The target was a DUF370 domain-containing protein from Thermotogales.

Target sequence: MSEAVARINENVYIVRDRVIAVIPITSTVSRRIRASSQLGGKMVNLSYGKECKSIVFMDSGHSLLLAEPALEVRKKIWG

Starting nanobody, numbered sequentially along the chain: DVQLVESGGGLVQPGGSLRLSCAASGFTSSINGEGWFRQAPGKEREFIGAILKSGAVMFYAVSVKGRFTISRDNSKNTLYLQMNSLRPEDTAVYYCAAGSTLTRDEEEYQYWGQGTLVTVSS

In silico complex, binder last:
């Protein structure tokens, strides 16, 4: 695994320096996600059917929904 | 109009390498994901891997992990599949596809290339 790319799980790889932020999904955030009308494919669900626990904001404007907790994801991206 | 054109297929020896290209044109802002699929004779089409159009997120099928790498050259709007350590079971027609989001589900891809044949044989 290169230093530039973080392996989040068996299948998902994210380029580290393209990440703006990682936040936990709380009940308030979940409500906003479900209510969101933003549909241009910019919100990408990578949880593979599991409960989404974190969201990653990318410098391209994309948001990634992950099943891993935010603390775990932050450690994988930023150490 | 959206067009995808695969190239780079051919005959290669087992253990060899091959790089496929997918030249894209006419993409709209609603396209955010691109993927590679393959179909061997007599088999269902199989997901290989996908990449976010920005190039920043990739994911792969377990069957090709460690041997195949997906990348993009955004200046050329071109998707690549680097295939290493090729085996006879990799023989298939390879397709690139584009859709609204990053996914493994072939039904979510709206646009498809015509395919390029890869034959791995001694």
């Amino acid at each position: 695994m290169s230093e530039a790319v973080a392996r989040i799980n068996e299948n998902v790889y994210i380029v580290r320096d393209r990440v703006i932020a990682v936040i936990p999904i709380t009940s308030t955030v979940s409500r906003r996600i479900r209510a969101s009308s933003q549909l241009g494919g910019k919100m990408v669900n990578l949880s593979y059917g599991k409960e989404c626990k974190s969201i990653v904001f990318m410098d391209s404007g994309h948001s990634l929904l992950l099943a891993e907790p935010a603390l775990e994801v932050r450690k994988k991206i930023w150490g | 109009d959206v067009q995808l054109v695969e190239s780079g297929g051919g005959l290669v020896q087992p253990g060899g390498s091959l790089r496929l290209s997918c030249a894209a044109s006419g993409f709209t802002s609603s396209i955010n994901g691109e993927g590679w699929f393959r179909q061997a004779p007599g088999k269902e089409r199989e997901f290989i891997g996908a990449i976010l159009k920005s190039g920043a997120v990739m994911f792969y099928a377990v069957s090709v992990k460690g041997r195949f790498t997906i990348s993009r050259d955004n200046s050329k709007n071109t998707l690549y599949l680097q295939m290493n350590s090729l085996r006879p079971e990799d023989t298939a027609v390879y397709y690139c596809a584009a859709g609204s989001t990053l996914t493994r589900d072939e039904e979510e891809y709206q646009y498809w290339g015509q395919g390029t044949l890869v034959t791995v044989s001694s």

All structures and effects on binding below were computed predictions, not measurements.

With V57S in the binder's CDR2, the complex was predicted to be far less stable than with the starting nanobody. The valine had rested against the target's hydrophobic I14, M58 and L64, and with serine the binder could not be placed reliably. A small polar side chain was probably a poor match for this patch.

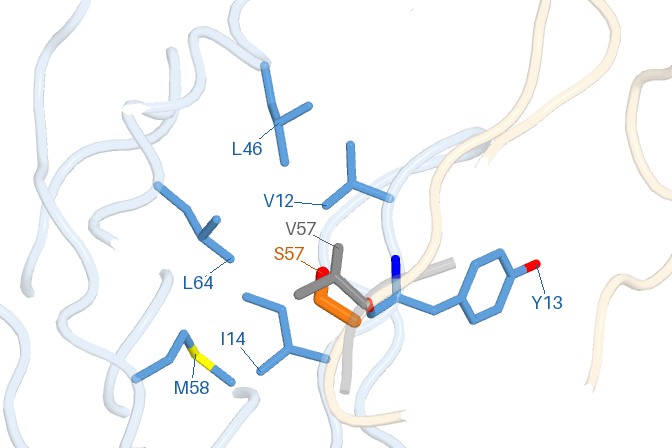
V57S with target V12, Y13, I14, L46, M58 and L64, showing the old side chain in gray, the new one in orange and target residues in blue. Dashes in these pictures mark polar contacts in a single prediction; the description keeps to bonds found in a majority of the models.

The predicted effect of M58G in CDR2, judged against the starting nanobody, was a reduction in binding. Glycine kept the backbone hydrogen bond to target Y13 but lost the packing that methionine had made against it, suggesting that the side chain contributed too.

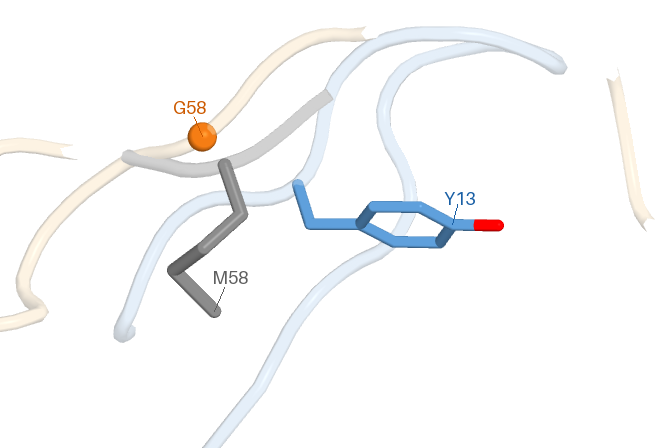
M58G beside target Y13.

Edited by S54L in CDR2, the binder was expected to bind less strongly. Serine had grazed target R18 and S60, whereas leucine brushed only R18. Binder F59 gained a contact with target Y48, but the leucine itself seemed to find little to bury against in these polar surroundings.

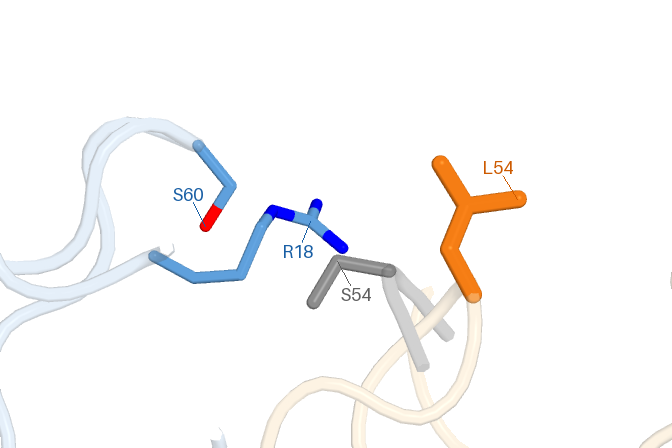
S54L with target R18 and S60.

Predicted binding with L52W in CDR2 worsened sharply. Leucine had lain against target H62, and the tryptophan design had no dependable bound arrangement. The indole ring may have been too bulky for this spot.

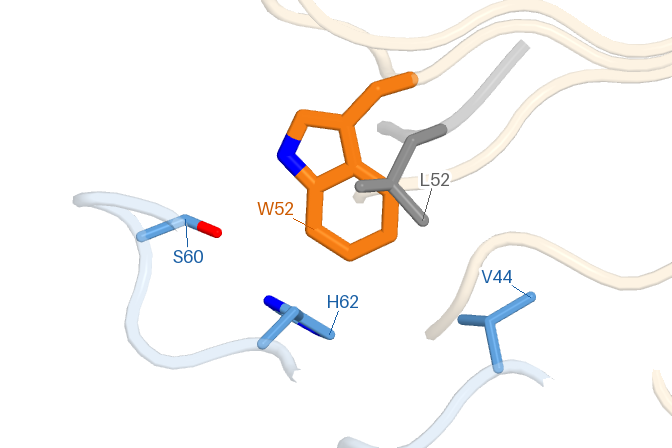
L52W with target V44, S60 and H62.

The substitution S54D was predicted to enhance affinity, and this design became the current lead. In place of serine's glancing contacts, aspartate formed a salt bridge with target R18, which apparently outweighed the nearby negative charge of target D59. Binder F59 also gained packing against target Y48, but it had done so with leucine at 54 too, leaving the charge pairing as the likelier cause.

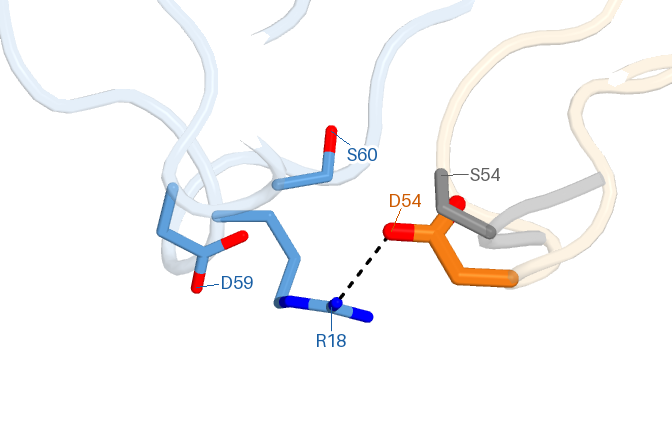
S54D with target R18, D59 and S60.

With L52N added to the current lead, the modelled complex was about as stable as before, and the substitution was not kept. Asparagine met target H62 as leucine had, so a hydrophobic side chain seemed unnecessary there. Elsewhere, binder F59 traded target Y48 for V44, and binder L102 reached target H62.

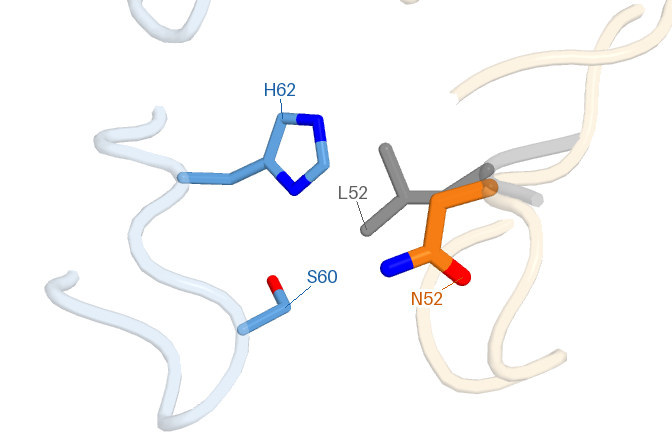
L52N with target S60 and H62.

The effect of L52H, judged against the current lead, was a reduction in predicted binding. Histidine still leaned on target H62, and binder F59 made the same trade as in the asparagine design, so the contacts did not explain the loss. Together with the tryptophan result, it hinted that aromatic rings fitted poorly at 52.

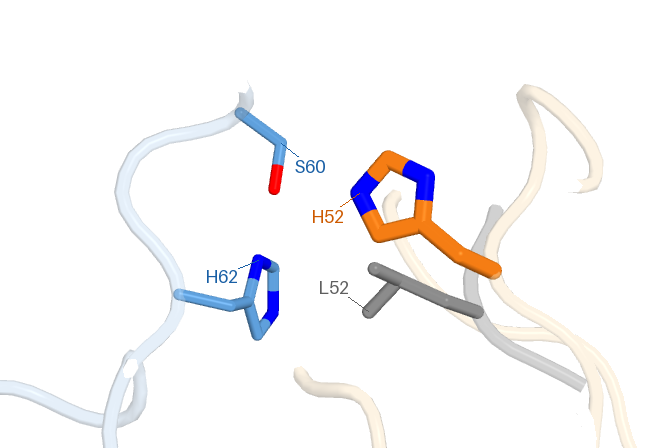
L52H with target S60 and H62.

Edited by M58R/T101R, the binder was predicted to bind more strongly, and the pair joined S54D in the current lead. In CDR2, R58 preserved both the backbone hydrogen bond and the packing with target Y13, plausibly because arginine has a long aliphatic stem like methionine. In CDR3, threonine had touched target G41 and hydrogen-bonded to its backbone, and the longer arginine did both while adding a bond to the backbone of target M43.

Binder D54 also settled against target R18, binder L102 gained a backbone hydrogen bond to target H62, and binder F59 shifted from target Y48 to V44. Neither substitution was tried alone, so the gain could not be assigned to either.

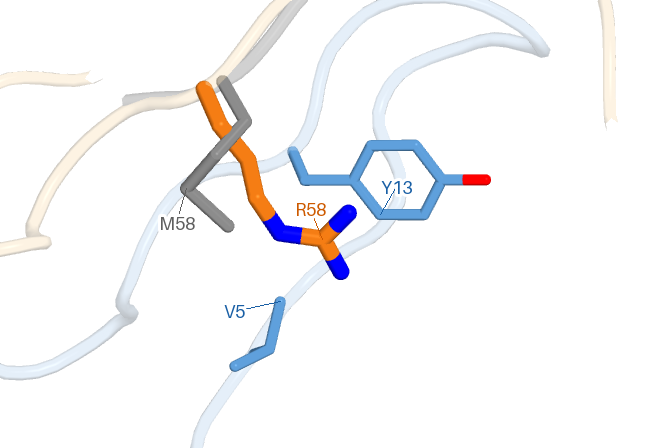
M58R with target V5 and Y13.

Computed binding with A56M/R58N in CDR2 worsened greatly. Alanine had packed against target R18, while methionine spread over target V15, R18, M58, S60 and H62 and kept the backbone bond to V15. Asparagine retained the backbone bond to target Y13 but not the packing. Packing was also lost between binder D54 and target R18, and between binder V57 and target M58. The methionine may have crowded its neighbours, though the asparagine could equally have been responsible.

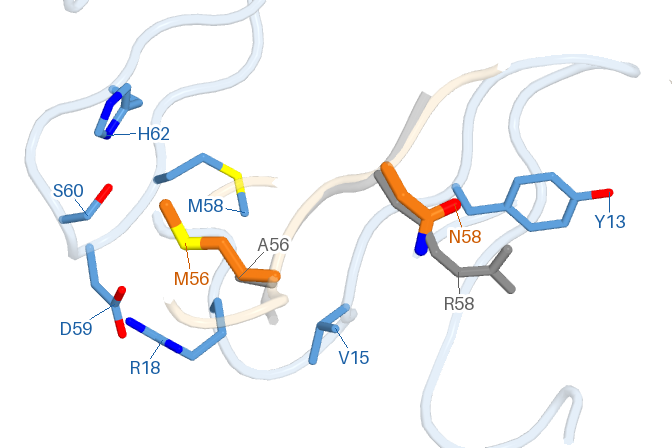
A56M/R58N with target Y13, V15, R18, M58, D59, S60 and H62.

The CDR2 substitution G55S was predicted to be neutral for affinity and was not carried forward. Glycine and serine both only skimmed target V15, consistent with a position at the margin of the interface.

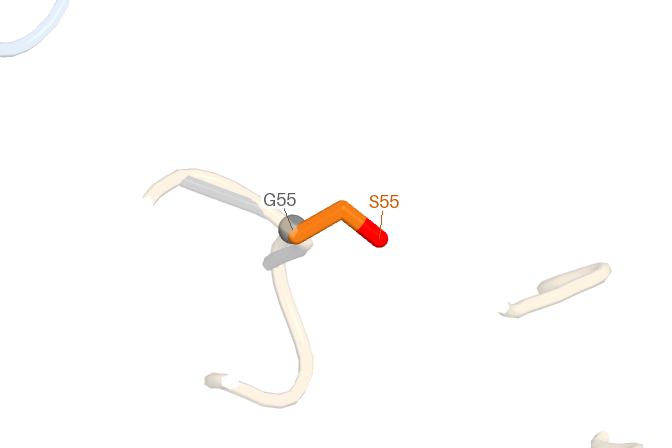
G55S, with no target residue near enough to be drawn.

With L102M in CDR3, the complex was expected to be about as stable as that of the current lead, which stayed unchanged. Methionine maintained the contact with target V44, although the backbone hydrogen bond to target H62 disappeared and binder F59 came away from V44. Another flexible hydrophobic side chain appeared to serve about equally well.

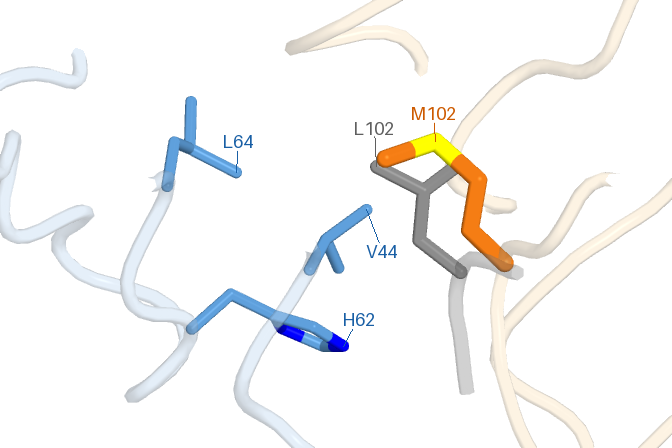
L102M with target V44, H62 and L64.

The predicted effect of V57W/R58I was a large reduction in binding relative to the current lead. Valine had sat against target M58 and L64, and arginine along target Y13, but no reliable complex emerged after the change. Tryptophan may have overfilled the hydrophobic patch, though its effect could not be separated from that of isoleucine.

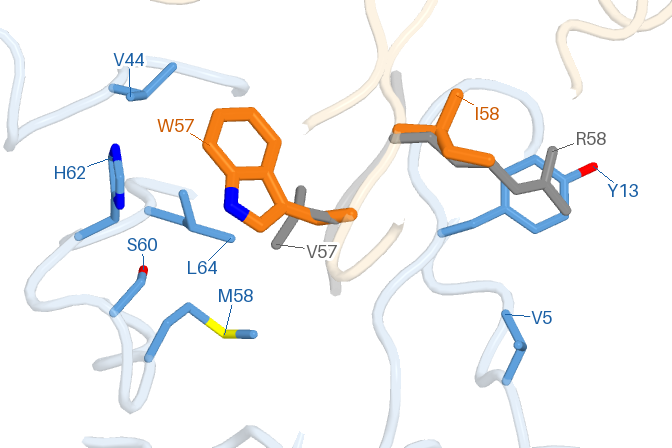
V57W/R58I with target V5, Y13, V44, M58, S60, H62 and L64.

Edited by F59Y/L102I, the binder was predicted to bind far less strongly. In CDR2, tyrosine covered target V12, V44 and L46 as phenylalanine had. In CDR3, isoleucine kept target V44 but lost the backbone bond to target H62, and binder D54 lost its packing against target R18. These small changes hardly explained so large a drop, especially as L102M had shed the same bond harmlessly. A hydroxyl near hydrophobic residues, or branching close to the backbone at 102, may have been the cost.

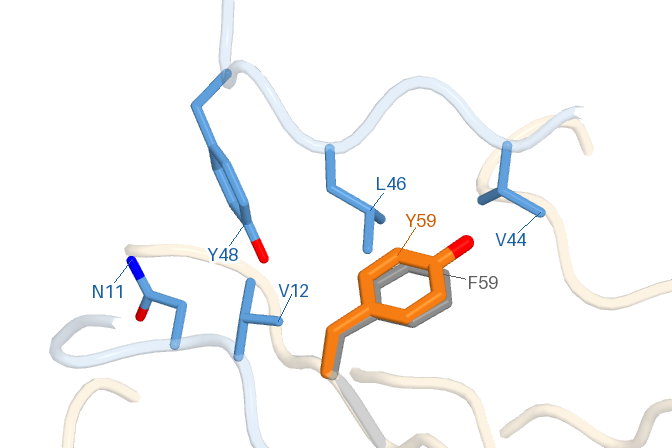
F59Y with target N11, V12, V44, L46 and Y48.

Predicted binding with L52S/V57I improved, and both CDR2 substitutions entered the current lead. Serine gave up leucine's contact with target H62 and found no lasting replacement. Isoleucine, one carbon larger than valine, held target M58 and L64 and extended to H62. Binder A56 gained packing against target V15, while binder L102 lost its backbone bond to target H62. Isoleucine plausibly filled the patch better, perhaps using room freed at 52, but neither change was tested alone.

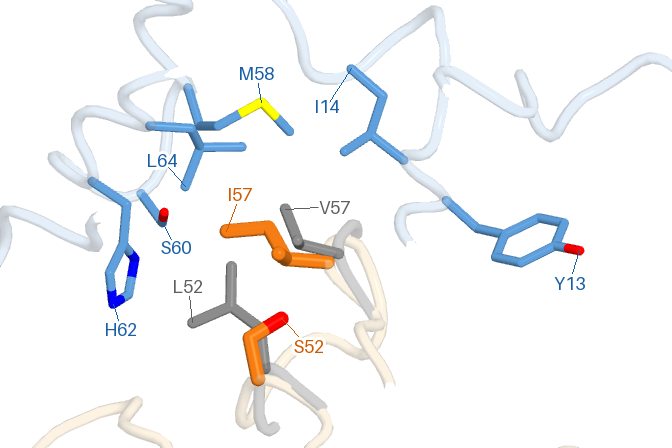
L52S/V57I with target Y13, I14, M58, S60, H62 and L64.

The pair I57P/R58Y was predicted to reduce affinity severely. Isoleucine had contacted target M58, H62 and L64, and the arginine backbone had bonded to target Y13, whereas the new design could not be positioned with confidence. Proline restricts the backbone and may have disrupted the strand-like pairing with the target, although tyrosine could have contributed.

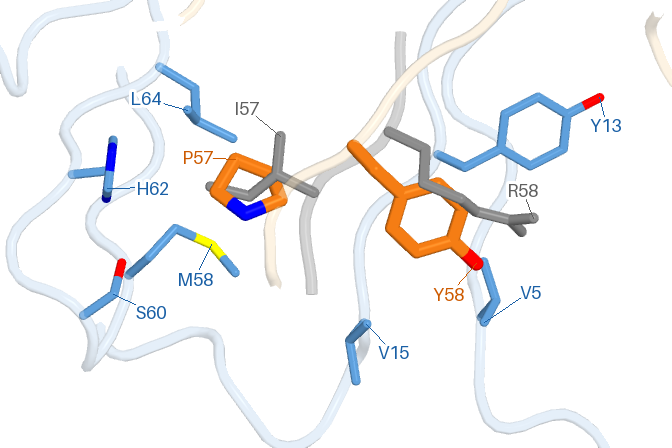
I57P/R58Y with target V5, Y13, V15, M58, S60, H62 and L64.

With D54N/I57V, the modelled complex was less stable than with the current lead. Uncharged asparagine lost the salt bridge and only grazed target R18, D59 and S60. Valine kept target M58 and L64 but fell short of H62, and binder A56 lost its packing against target V15. The result fitted a role for both the charge at 54 and the extra carbon at 57, without separating them.

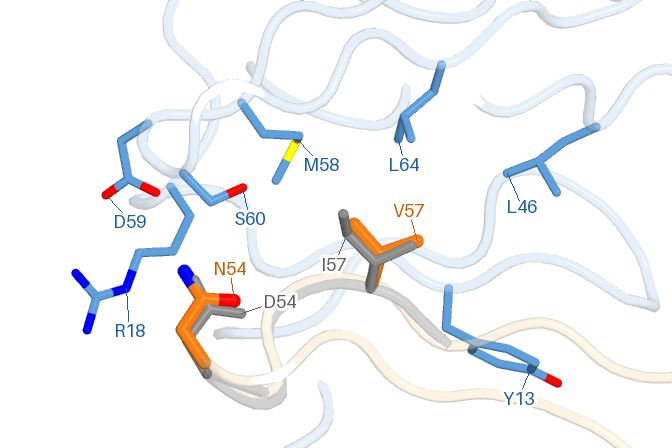
D54N/I57V with target Y13, R18, L46, M58, D59, S60 and L64.

The effect of F59I/L102I, judged against the current lead, was a large reduction in predicted binding. Binder I59 kept target V12 and L46, and binder I102 stayed against target H62 with an added backbone bond, but both lost target V44. Gains elsewhere did not compensate: binder N32 met target K42, binder I57 met target I14, and the backbone of binder Y60 added a bond to target N11. Uncovering V44 may have mattered, but both designs that changed F59 also carried L102I, so the cause remained open.

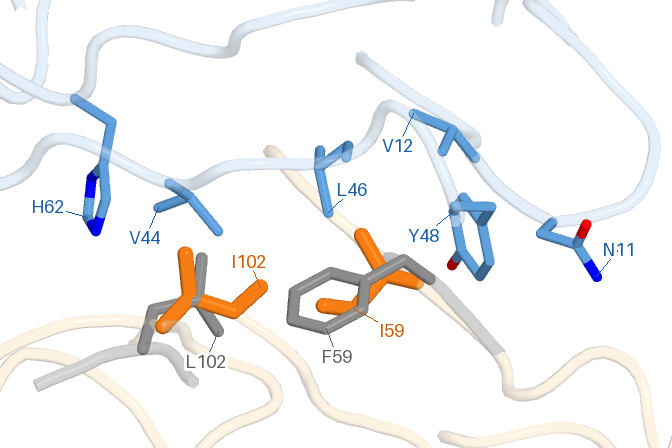
F59I/L102I with target N11, V12, V44, L46, Y48 and H62.

The best design overall carried L52S/S54D/V57I/M58R/T101R. It was predicted to bind far better than the starting nanobody, with a confidently modelled interface.

Final sequence: DVQLVESGGGLVQPGGSLRLSCAASGFTSSINGEGWFRQAPGKEREFIGAISKDGAIRFYAVSVKGRFTISRDNSKNTLYLQMNSLRPEDTAVYYCAAGSRLTRDEEEYQYWGQGTLVTVSS

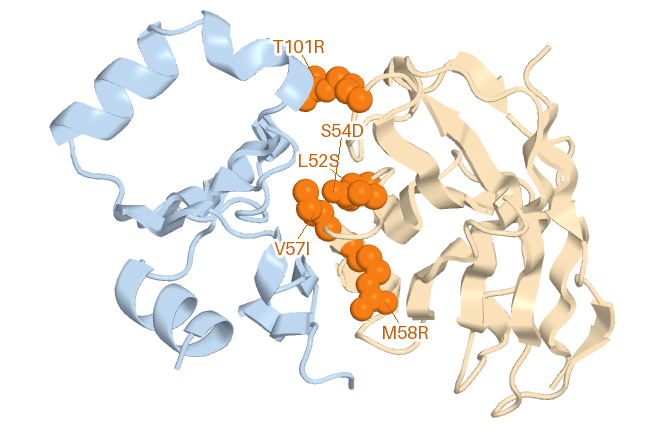
The whole final complex, with the target in pale blue, the binder in pale orange and the side chains that differ from the start as orange spheres.

The predictions favored a binder that paired its backbone at 56, 58 and 60 with that of target V15, Y13 and N11, respectively. Along this stretch, they favored a medium-sized aliphatic side chain at 57, with isoleucine against target M58, H62 and L64, and a long one at 58, either methionine or arginine. The best design also kept a small alanine at 56 and phenylalanine at 59, the latter over target V12, V44 and L46. At 54, the preference was for a negative charge facing target R18. In CDR3, leucine or methionine at 102 suited target V44, and arginine at 101 reached the backbone of target M43.

The predictions disfavored serine at 57, glycine at 58, leucine at 54 and aromatic rings at 52. Tryptophan or proline at 57, methionine at 56, asparagine at 54, isoleucine at 102, tyrosine or isoleucine at 59, and asparagine, isoleucine or tyrosine at 58 appeared only in unfavorable pairs, so the case for avoiding each of them individually was less certain.